Student: The target is a putative secreted Roseateles protein with a PEP-CTERM sorting signal/MYXO-CTERM domain, possibly just one domain of it: MIESGNLKKGGFEKQFGFTVAVEQFYSGYFRTHSKQSHDVLISSAVLTNGTELIALKKSVDEEELAGGRKVSYEVWTLPQTRLSAGDWKLDVMGEDSNSKAIGSFAGSFLPLANAVPEPQSFALAGLALAGALIAHRRRRKQA

The starting design is a 79-residue minibinder: QIIQLNGNLIILDRFNEDGTPVYMLGVDLENKSIHSDMSPEISKKERKAFVKDLKKVKKRLKKYPKLYKKVEKIIKKLE

Structure prediction before any mutation:
Amino acid sequence: MIESGNLKKGGFEKQFGFTVAVEQFYSGYFRTHSKQSHDVLISSAVLTNGTELIALKKSVDEEELAGGRKVSYEVWTLPQTRLSAGDWKLDVMGEDSNSKAIGSFAGSFLPLANAVPEPQSFALAGLALAGALIAHRRRRKQA
Amino acid sequence: QIIQLNGNLIILDRFNEDGTPVYMLGVDLENKSIHSDMSPEISKKERKAFVKDLKKVKKRLKKYPKLYKKVEKIIKKLE
Repeated sequence: MIESGNLKKGGFEKQFGFTVAVEQFYSGYFRTHSKQSHDVLISSAVLTNGTELIALKKSVDEEELAGGRKVSYEVWTLPQTRLSAGDWKLDVMGEDSNSKAIGSFAGSFLPLANAVPEPQSFALAGLALAGALIAHRRRRKQA
Repeated sequence: QIIQLNGNLIILDRFNEDGTPVYMLGVDLENKSIHSDMSPEISKKERKAFVKDLKKVKKRLKKYPKLYKKVEKIIKKLE
């Protein structure tokens, strides 16, 4: 999982590195989290390996009533996308405009084979195939 | 918390006070895909809370049998 932790008021740029061991499809999302509405605004979210550049889409900017107060958030998605093998970086830029609440964002980006934890017969127990965990792949490979 | 967005996306997640995630689930009803993850430091209490929330999401997926089954498998693995 990726996570910003608590953001200070003002502009931010956060970077999250991961390794793709073999070319494969990835999916995922991140969303803003706030104790109050709209205090974390994402201006861009881009995946790159240094030669390829994939922009994430803001798929949601919505409000929900919670106890008579609107709560807003942003959801940014990586549609099903083939990532080449190598080192990738997610670069997230935005602004935290509310000094009274601690804002953050968090998400998860995984290979499609690991996007749903499944019984051993459908997927290997290597559920965390984020680049850092690839070296712990089970001895028996899945073809 | 459980949020349904634009009729096509269901988000279930829980965050610590420091803004780090405890667990996350995204369900794409259009593409019929699920993405889930949880903290490696998740407690037993937090895992039980995740199962409770997953059961609520499962009820919203009765019209989507493949997604319903996928959520059931996640629940069984966590229980």

Where do they meet?

Tutor: Mostly along the target's strands. The binder's I3 and L5 lie against target Y73, its I11 and M24 against Y29, and its D13 and F15 against R31, while its H35 sits by target S108. All structures and binding effects here are computed, and only experiments could confirm them. Each round mutates the parent sequence, the best design so far, and is compared with it.

Student: We begin with I11M and K77I. The binder's I11 rests on target Y29, while K77, in its second helix, has no stable partner. What happens?

Tutor: Computed binding goes down, and the binder cannot be placed reliably. Flexible methionine may suit the strand less than branched isoleucine, though either mutation could be responsible.

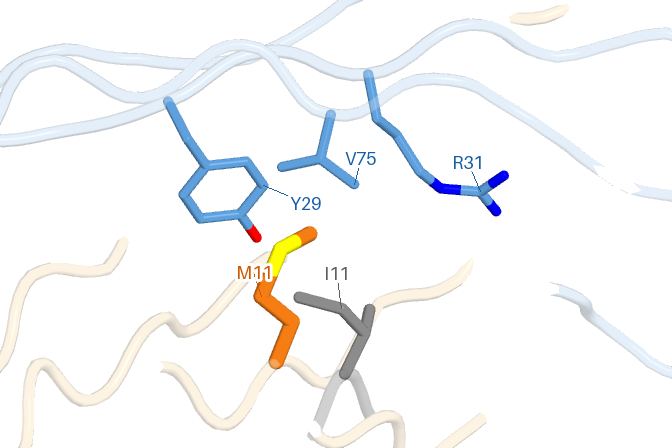
I11M near target Y29, R31 and V75, with the old side chain gray, the new one orange and target residues blue. The close-ups each come from a single predicted structure, whose polar contacts are dashed; a bond that most other predictions lack is treated as absent in the text.

Student: What about H35Y with K77R? The binder's H35 hydrogen-bonds to target S27 and S108 and lies against G28, F109 and L110.

Tutor: This pair sends computed binding down, with no dependable pose. Tyrosine may be too long for histidine's polar niche, but its effect is not isolated.

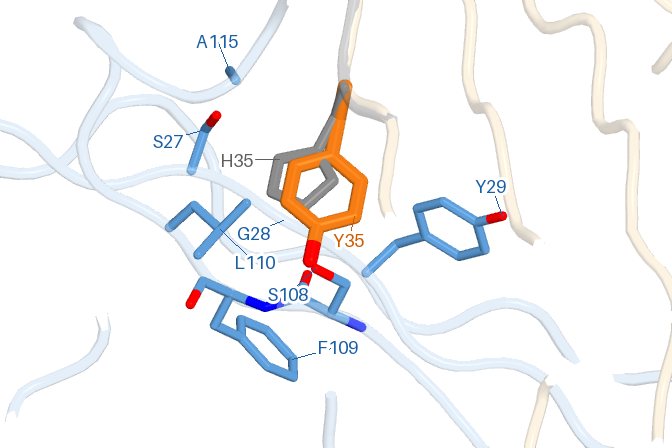
H35Y laid onto the earlier pose, near target S27, S108 and F109.

Student: And F15W with G19N? The binder's F15 touches target R31, H33 and A106, and its G19 backbone bonds to target N6 and S104.

Tutor: Computed binding stays about level, so the parent sequence stands. W15 keeps the same partners. N19 bonds to target H33, I102 and S104 but loses N6, so gains and losses may cancel.

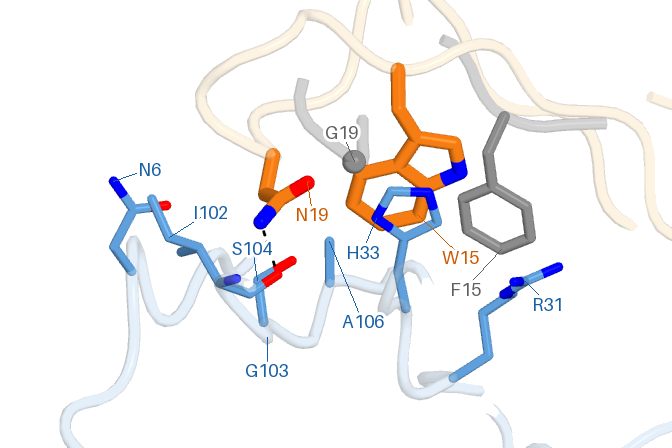
G19N and F15W near target N6, R31, H33 and S104.

Student: Next come N6H and K77E. The binder's loop residue N6 bonds to the backbone of target S59, and K77 has no regular contact.

Tutor: Computed binding goes up sharply, and both mutations enter the parent sequence. Neither new residue holds a lasting contact. The binder shifts, bringing its L5 onto target D61, but the contacts do not explain the gain.

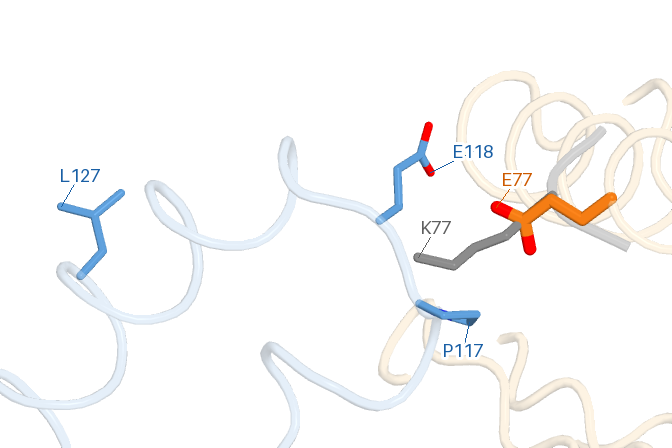
K77E near target P117, E118 and L127.

Student: How do N31E and I34T fare? The binder's N31 grazes target S27, Q80 and L112, and I34, on its fourth strand, has no consistent partner.

Tutor: Computed binding goes far down, and the placement becomes uncertain. Threonine might weaken the binder's own packing, or the added charge might be unwelcome.

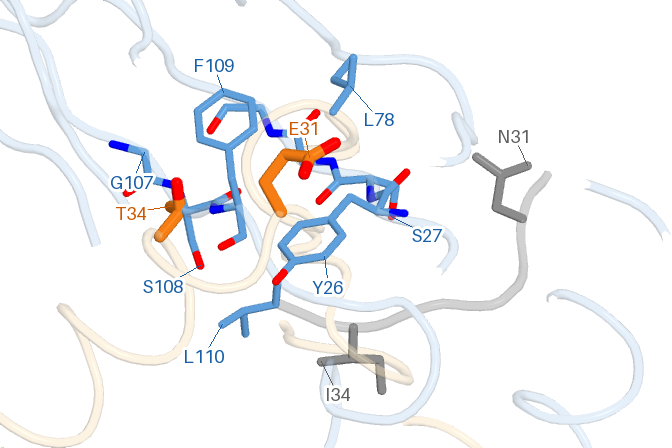
I34T and N31E laid onto the earlier pose, near target S27, L78 and L110.

Student: Suppose we make I11Y and M24Y. Both binder residues touch target Y29, with I11 also reaching V75, and M24 reaching M1 and G107.

Tutor: No reliable complex emerges, and computed binding goes down steeply. Two bulky rings probably crowd the space around target Y29.

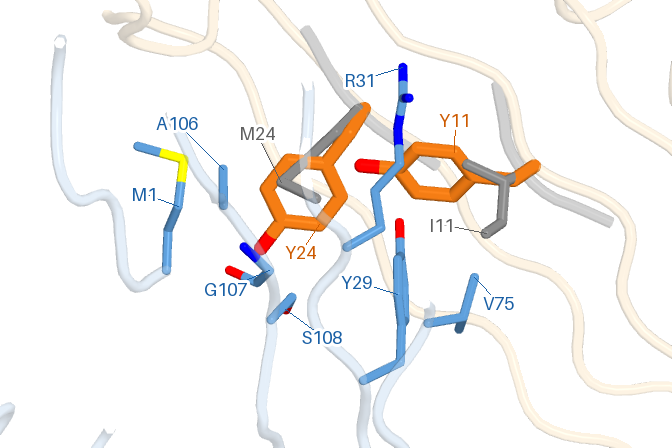
M24Y and I11Y laid onto the earlier pose, near target Y29, V75 and G107.

Student: What of F15I and K73M? The binder's F15 now rests on target H33 and A106, while its helical K73 has no fixed partner.

Tutor: Down goes computed binding. I15 keeps only target H33, M73 finds no partner, and the binder's neighboring loop loses bonds to target N6 and S104. A broad ring may span this patch better.

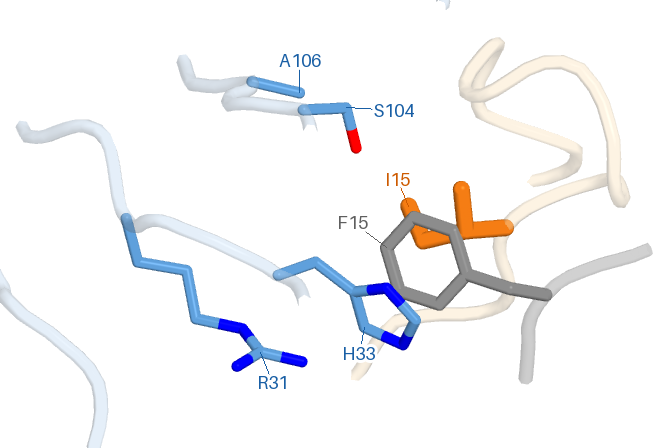
F15I near target R31, H33 and A106.

Student: And L5Y with F15L? The binder's L5 lies against target D61 and V75, and F15 against H33 and A106.

Tutor: Computed binding goes down heavily, leaving no trustworthy pose. That again fits a preference for a ring at binder position 15, although Y5 could also be too large.

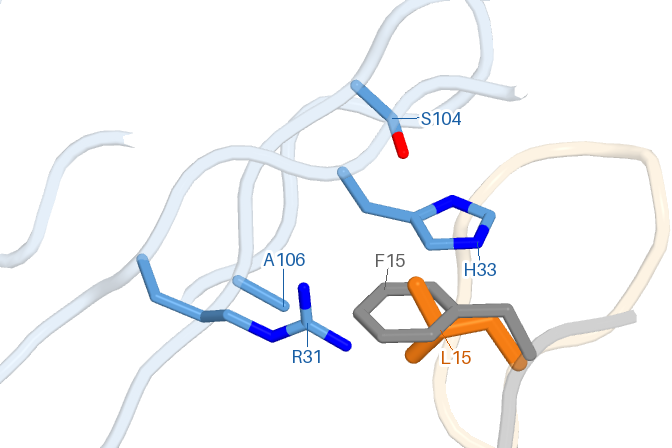
F15L laid onto the earlier pose, near target R31, H33 and A106.

Student: Now Q1G and E17D. The binder's Q1 touches target E63, and its E17 backbone bonds to target N6.

Tutor: Computed binding barely moves, and the parent sequence is kept. D17 retains the backbone bond and adds a salt bridge to target K35. G1, I3 and L5 on the binder lose contacts, perhaps offsetting that.

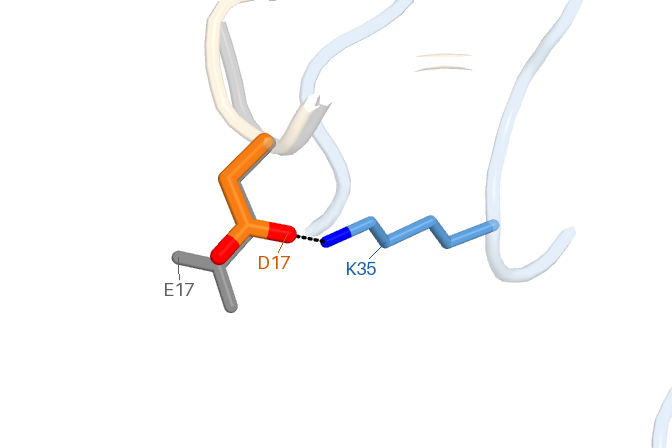
E17D near target K35, with the old binder laid onto the new pose.

Student: What do D37I and K70F do? The binder's strand residue D37 touches target M1, and its helical K70 has no persistent contact.

Tutor: They take computed binding up, and both are carried forward. I37 meets target M1, G107 and S108, while F70 settles against P117, F122 and A128. The binder's I34 also gains a backbone bond with target A115. Replacing charges with hydrophobic groups plausibly suits these largely nonpolar surfaces, though the credit cannot be divided.

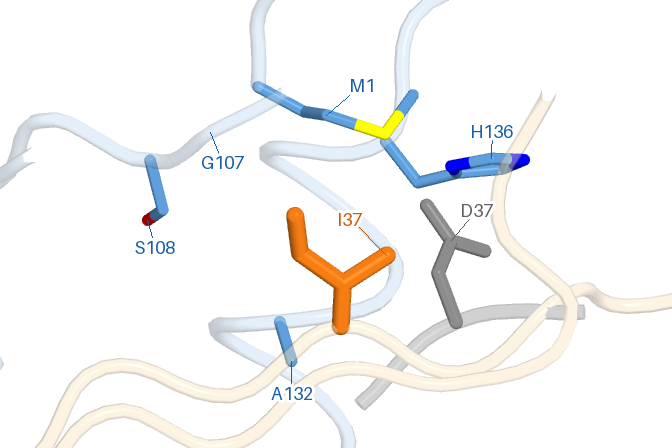
D37I near target M1, G107 and S108.

Student: Then M24S and G26A, on the binder's third strand? M24 covers target Y29, A106 and G107, and the G26 backbone bonds to Y29.

Tutor: Computed binding goes down a long way. S24 only hydrogen-bonds to target Y29, and A26 leans on that residue but loses the backbone bond. Serine probably leaves too much of the patch uncovered.

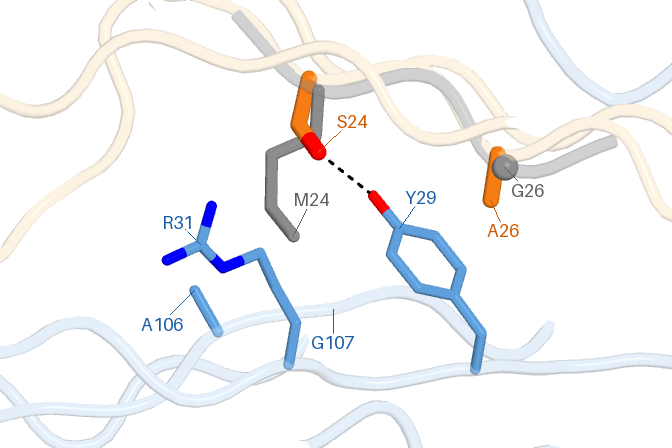
M24S and G26A near target Y29, A106 and G107.

Student: How about I3V and P40Y? The binder's I3 contacts target E63 and Y73, and its loop residue P40 contacts H136.

Tutor: Here computed binding goes down markedly. V3 keeps only target Y73, Y40 lies against R138, and the binder's H35 loses several contacts. Shorter reach or a loosened loop could underlie the shift.

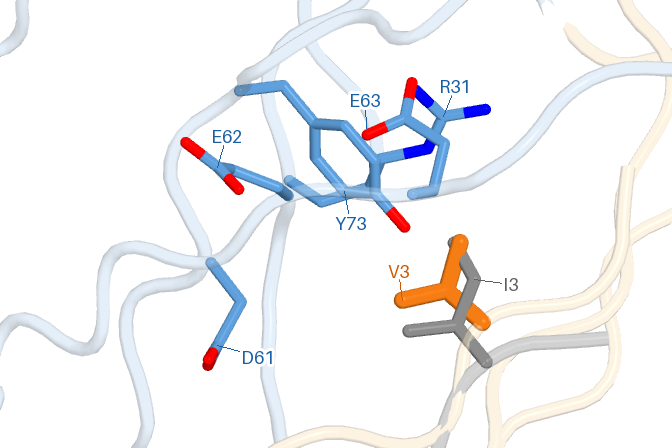
I3V near target E63 and Y73.

Student: Next, G19N with E77Y. The binder's G19 bonds to target N6 and S104, and E77 now touches target L129.

Tutor: Computed binding goes sharply down. N19 bonds to target N6, I102 and S104, and Y77 meets F122, but the binder's I3 and L5 lose packing. G19N appeared earlier in a neutral pair, so Y77 or the changed background may matter more.

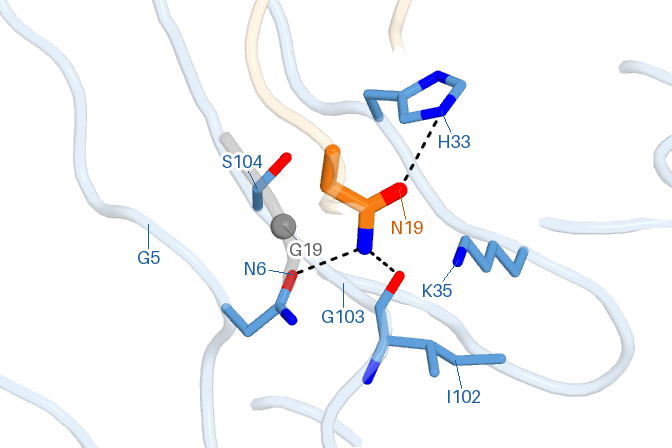
G19N near target N6, H33, I102 and S104.

Student: What about D13A and G19K? The binder's D13 forms a salt bridge with target R31, and G19 makes those same backbone bonds.

Tutor: Computed binding goes far down, without a credible pose. Alanine cannot pair with arginine, and lysine may be repelled by nearby target K35.

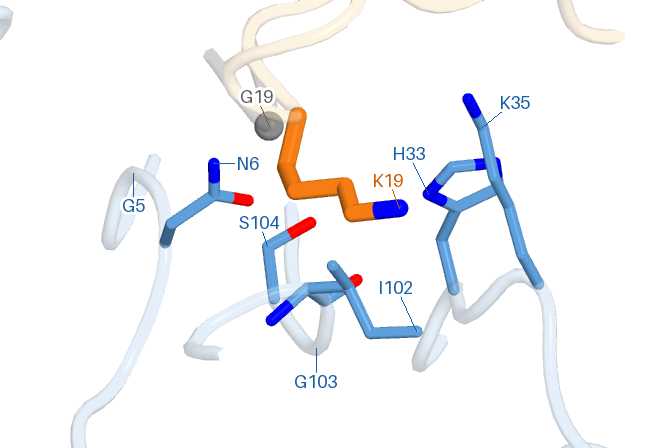
G19K laid onto the earlier pose, near target N6, H33 and K35.

Student: And L25Y with L78I? The binder's L25 only brushes target Y29, and L78 makes no sustained contact.

Tutor: Computed binding goes down substantially. Y25 still just brushes target Y29 and I78 remains without a partner, so the contacts explain little. The leucines may support the binder's fold.

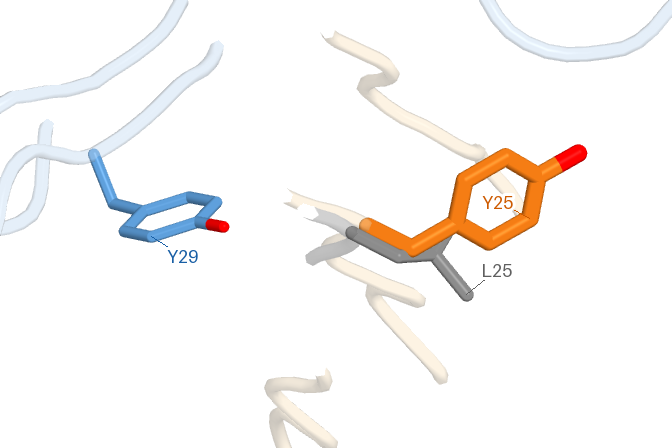
L25Y near target Y29.

Student: Now K32P and S36G, in the binder's fourth strand. K32 skims target V116, and S36 skims A132.

Tutor: By a wide margin, computed binding goes down. Both replacements make only glancing contact, and the binder's E17 and D18 lose their bonds to target N6. Proline and glycine often destabilize strands, which may apply here.

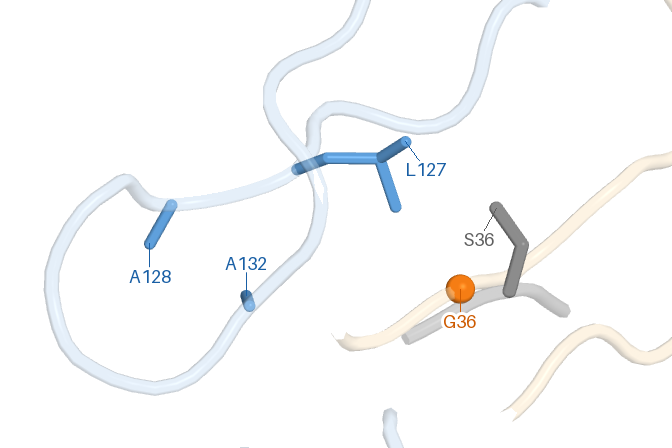
S36G near target L127, A128 and A132.

Student: What follows from M38R and E77W? The binder's M38 lightly touches target H136, and E77 rests on L129.

Tutor: Computed binding goes down steeply, and the pose is unresolved. Arginine may be repelled by the target's basic tail, or tryptophan may be too bulky.

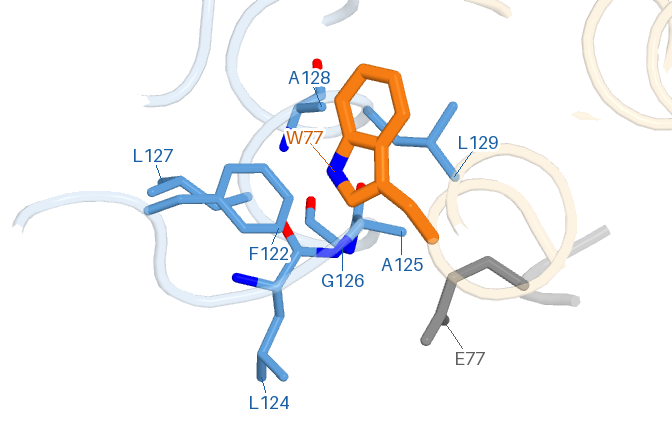
E77W laid onto the earlier pose, near target F122, L124 and L129.

Student: And F15W with S33A? The binder's F15 touches target H33 and A106, and its S33 touches A115.

Tutor: Computed binding goes up, making this the parent sequence. W15 spans target R31, H33, F105 and A106, while A33 stays on A115. The wider ring and nonpolar methyl both seem suitable, but F15W was earlier part of a neutral pair, so it cannot take sole credit.

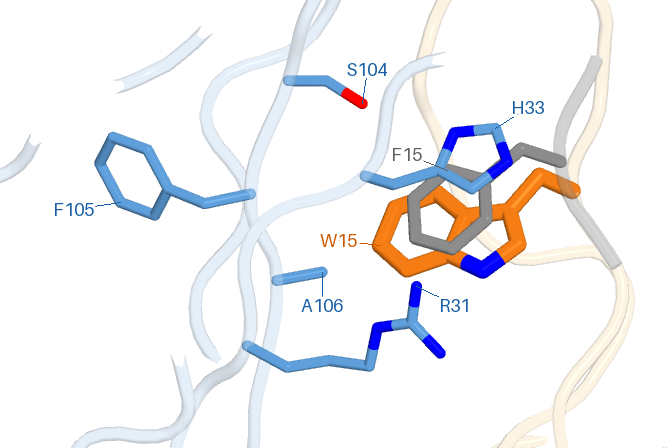
F15W near target R31, H33, F105 and A106.

Student: Which design comes out best overall?

Tutor: That one, with N6H, F15W, S33A, D37I, K70F and K77E. Its computed binding is far above the start, and its interface is confidently predicted: QIIQLHGNLIILDRWNEDGTPVYMLGVDLENKAIHSIMSPEISKKERKAFVKDLKKVKKRLKKYPKLYKFVEKIIKELE

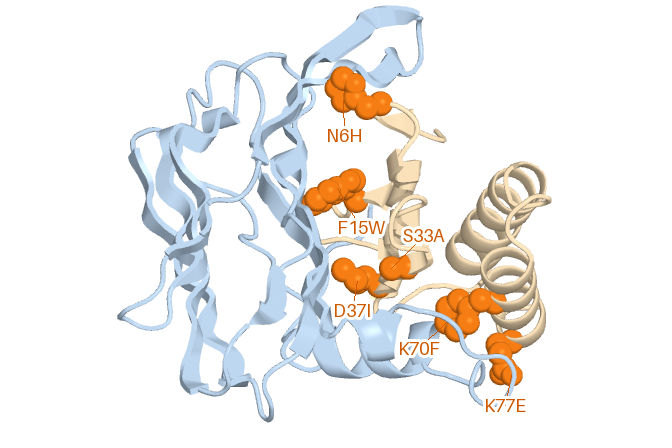
The final complex, with the target pale blue, the binder pale orange and side chains that differ from the start as orange spheres.

Student: So what does this target want from a binder?

Tutor: The predictions favor hydrophobic strand residues: binder I3 against target Y73, L5 against V75, and I11 and M24 around Y29. They favor an aromatic at binder position 15 over target H33 and A106, acidic D13 facing target R31, and a loop at binder positions 17 to 19 bonding to target N6. Binder H35 supplies hydrogen bonds to target S27 and S108, while nonpolar I37 and F70 cover target M1 and the P117 and F122 patch. Binder H6 and E77 are favored together, for unclear reasons.

The predictions argue against crowding target Y29, shrinking binder residues 3, 15 or 24, removing the D13 charge, putting large rings at binder position 77, or adding proline and glycine to its fourth strand. Every round paired two mutations, so these single-position preferences remain inferences.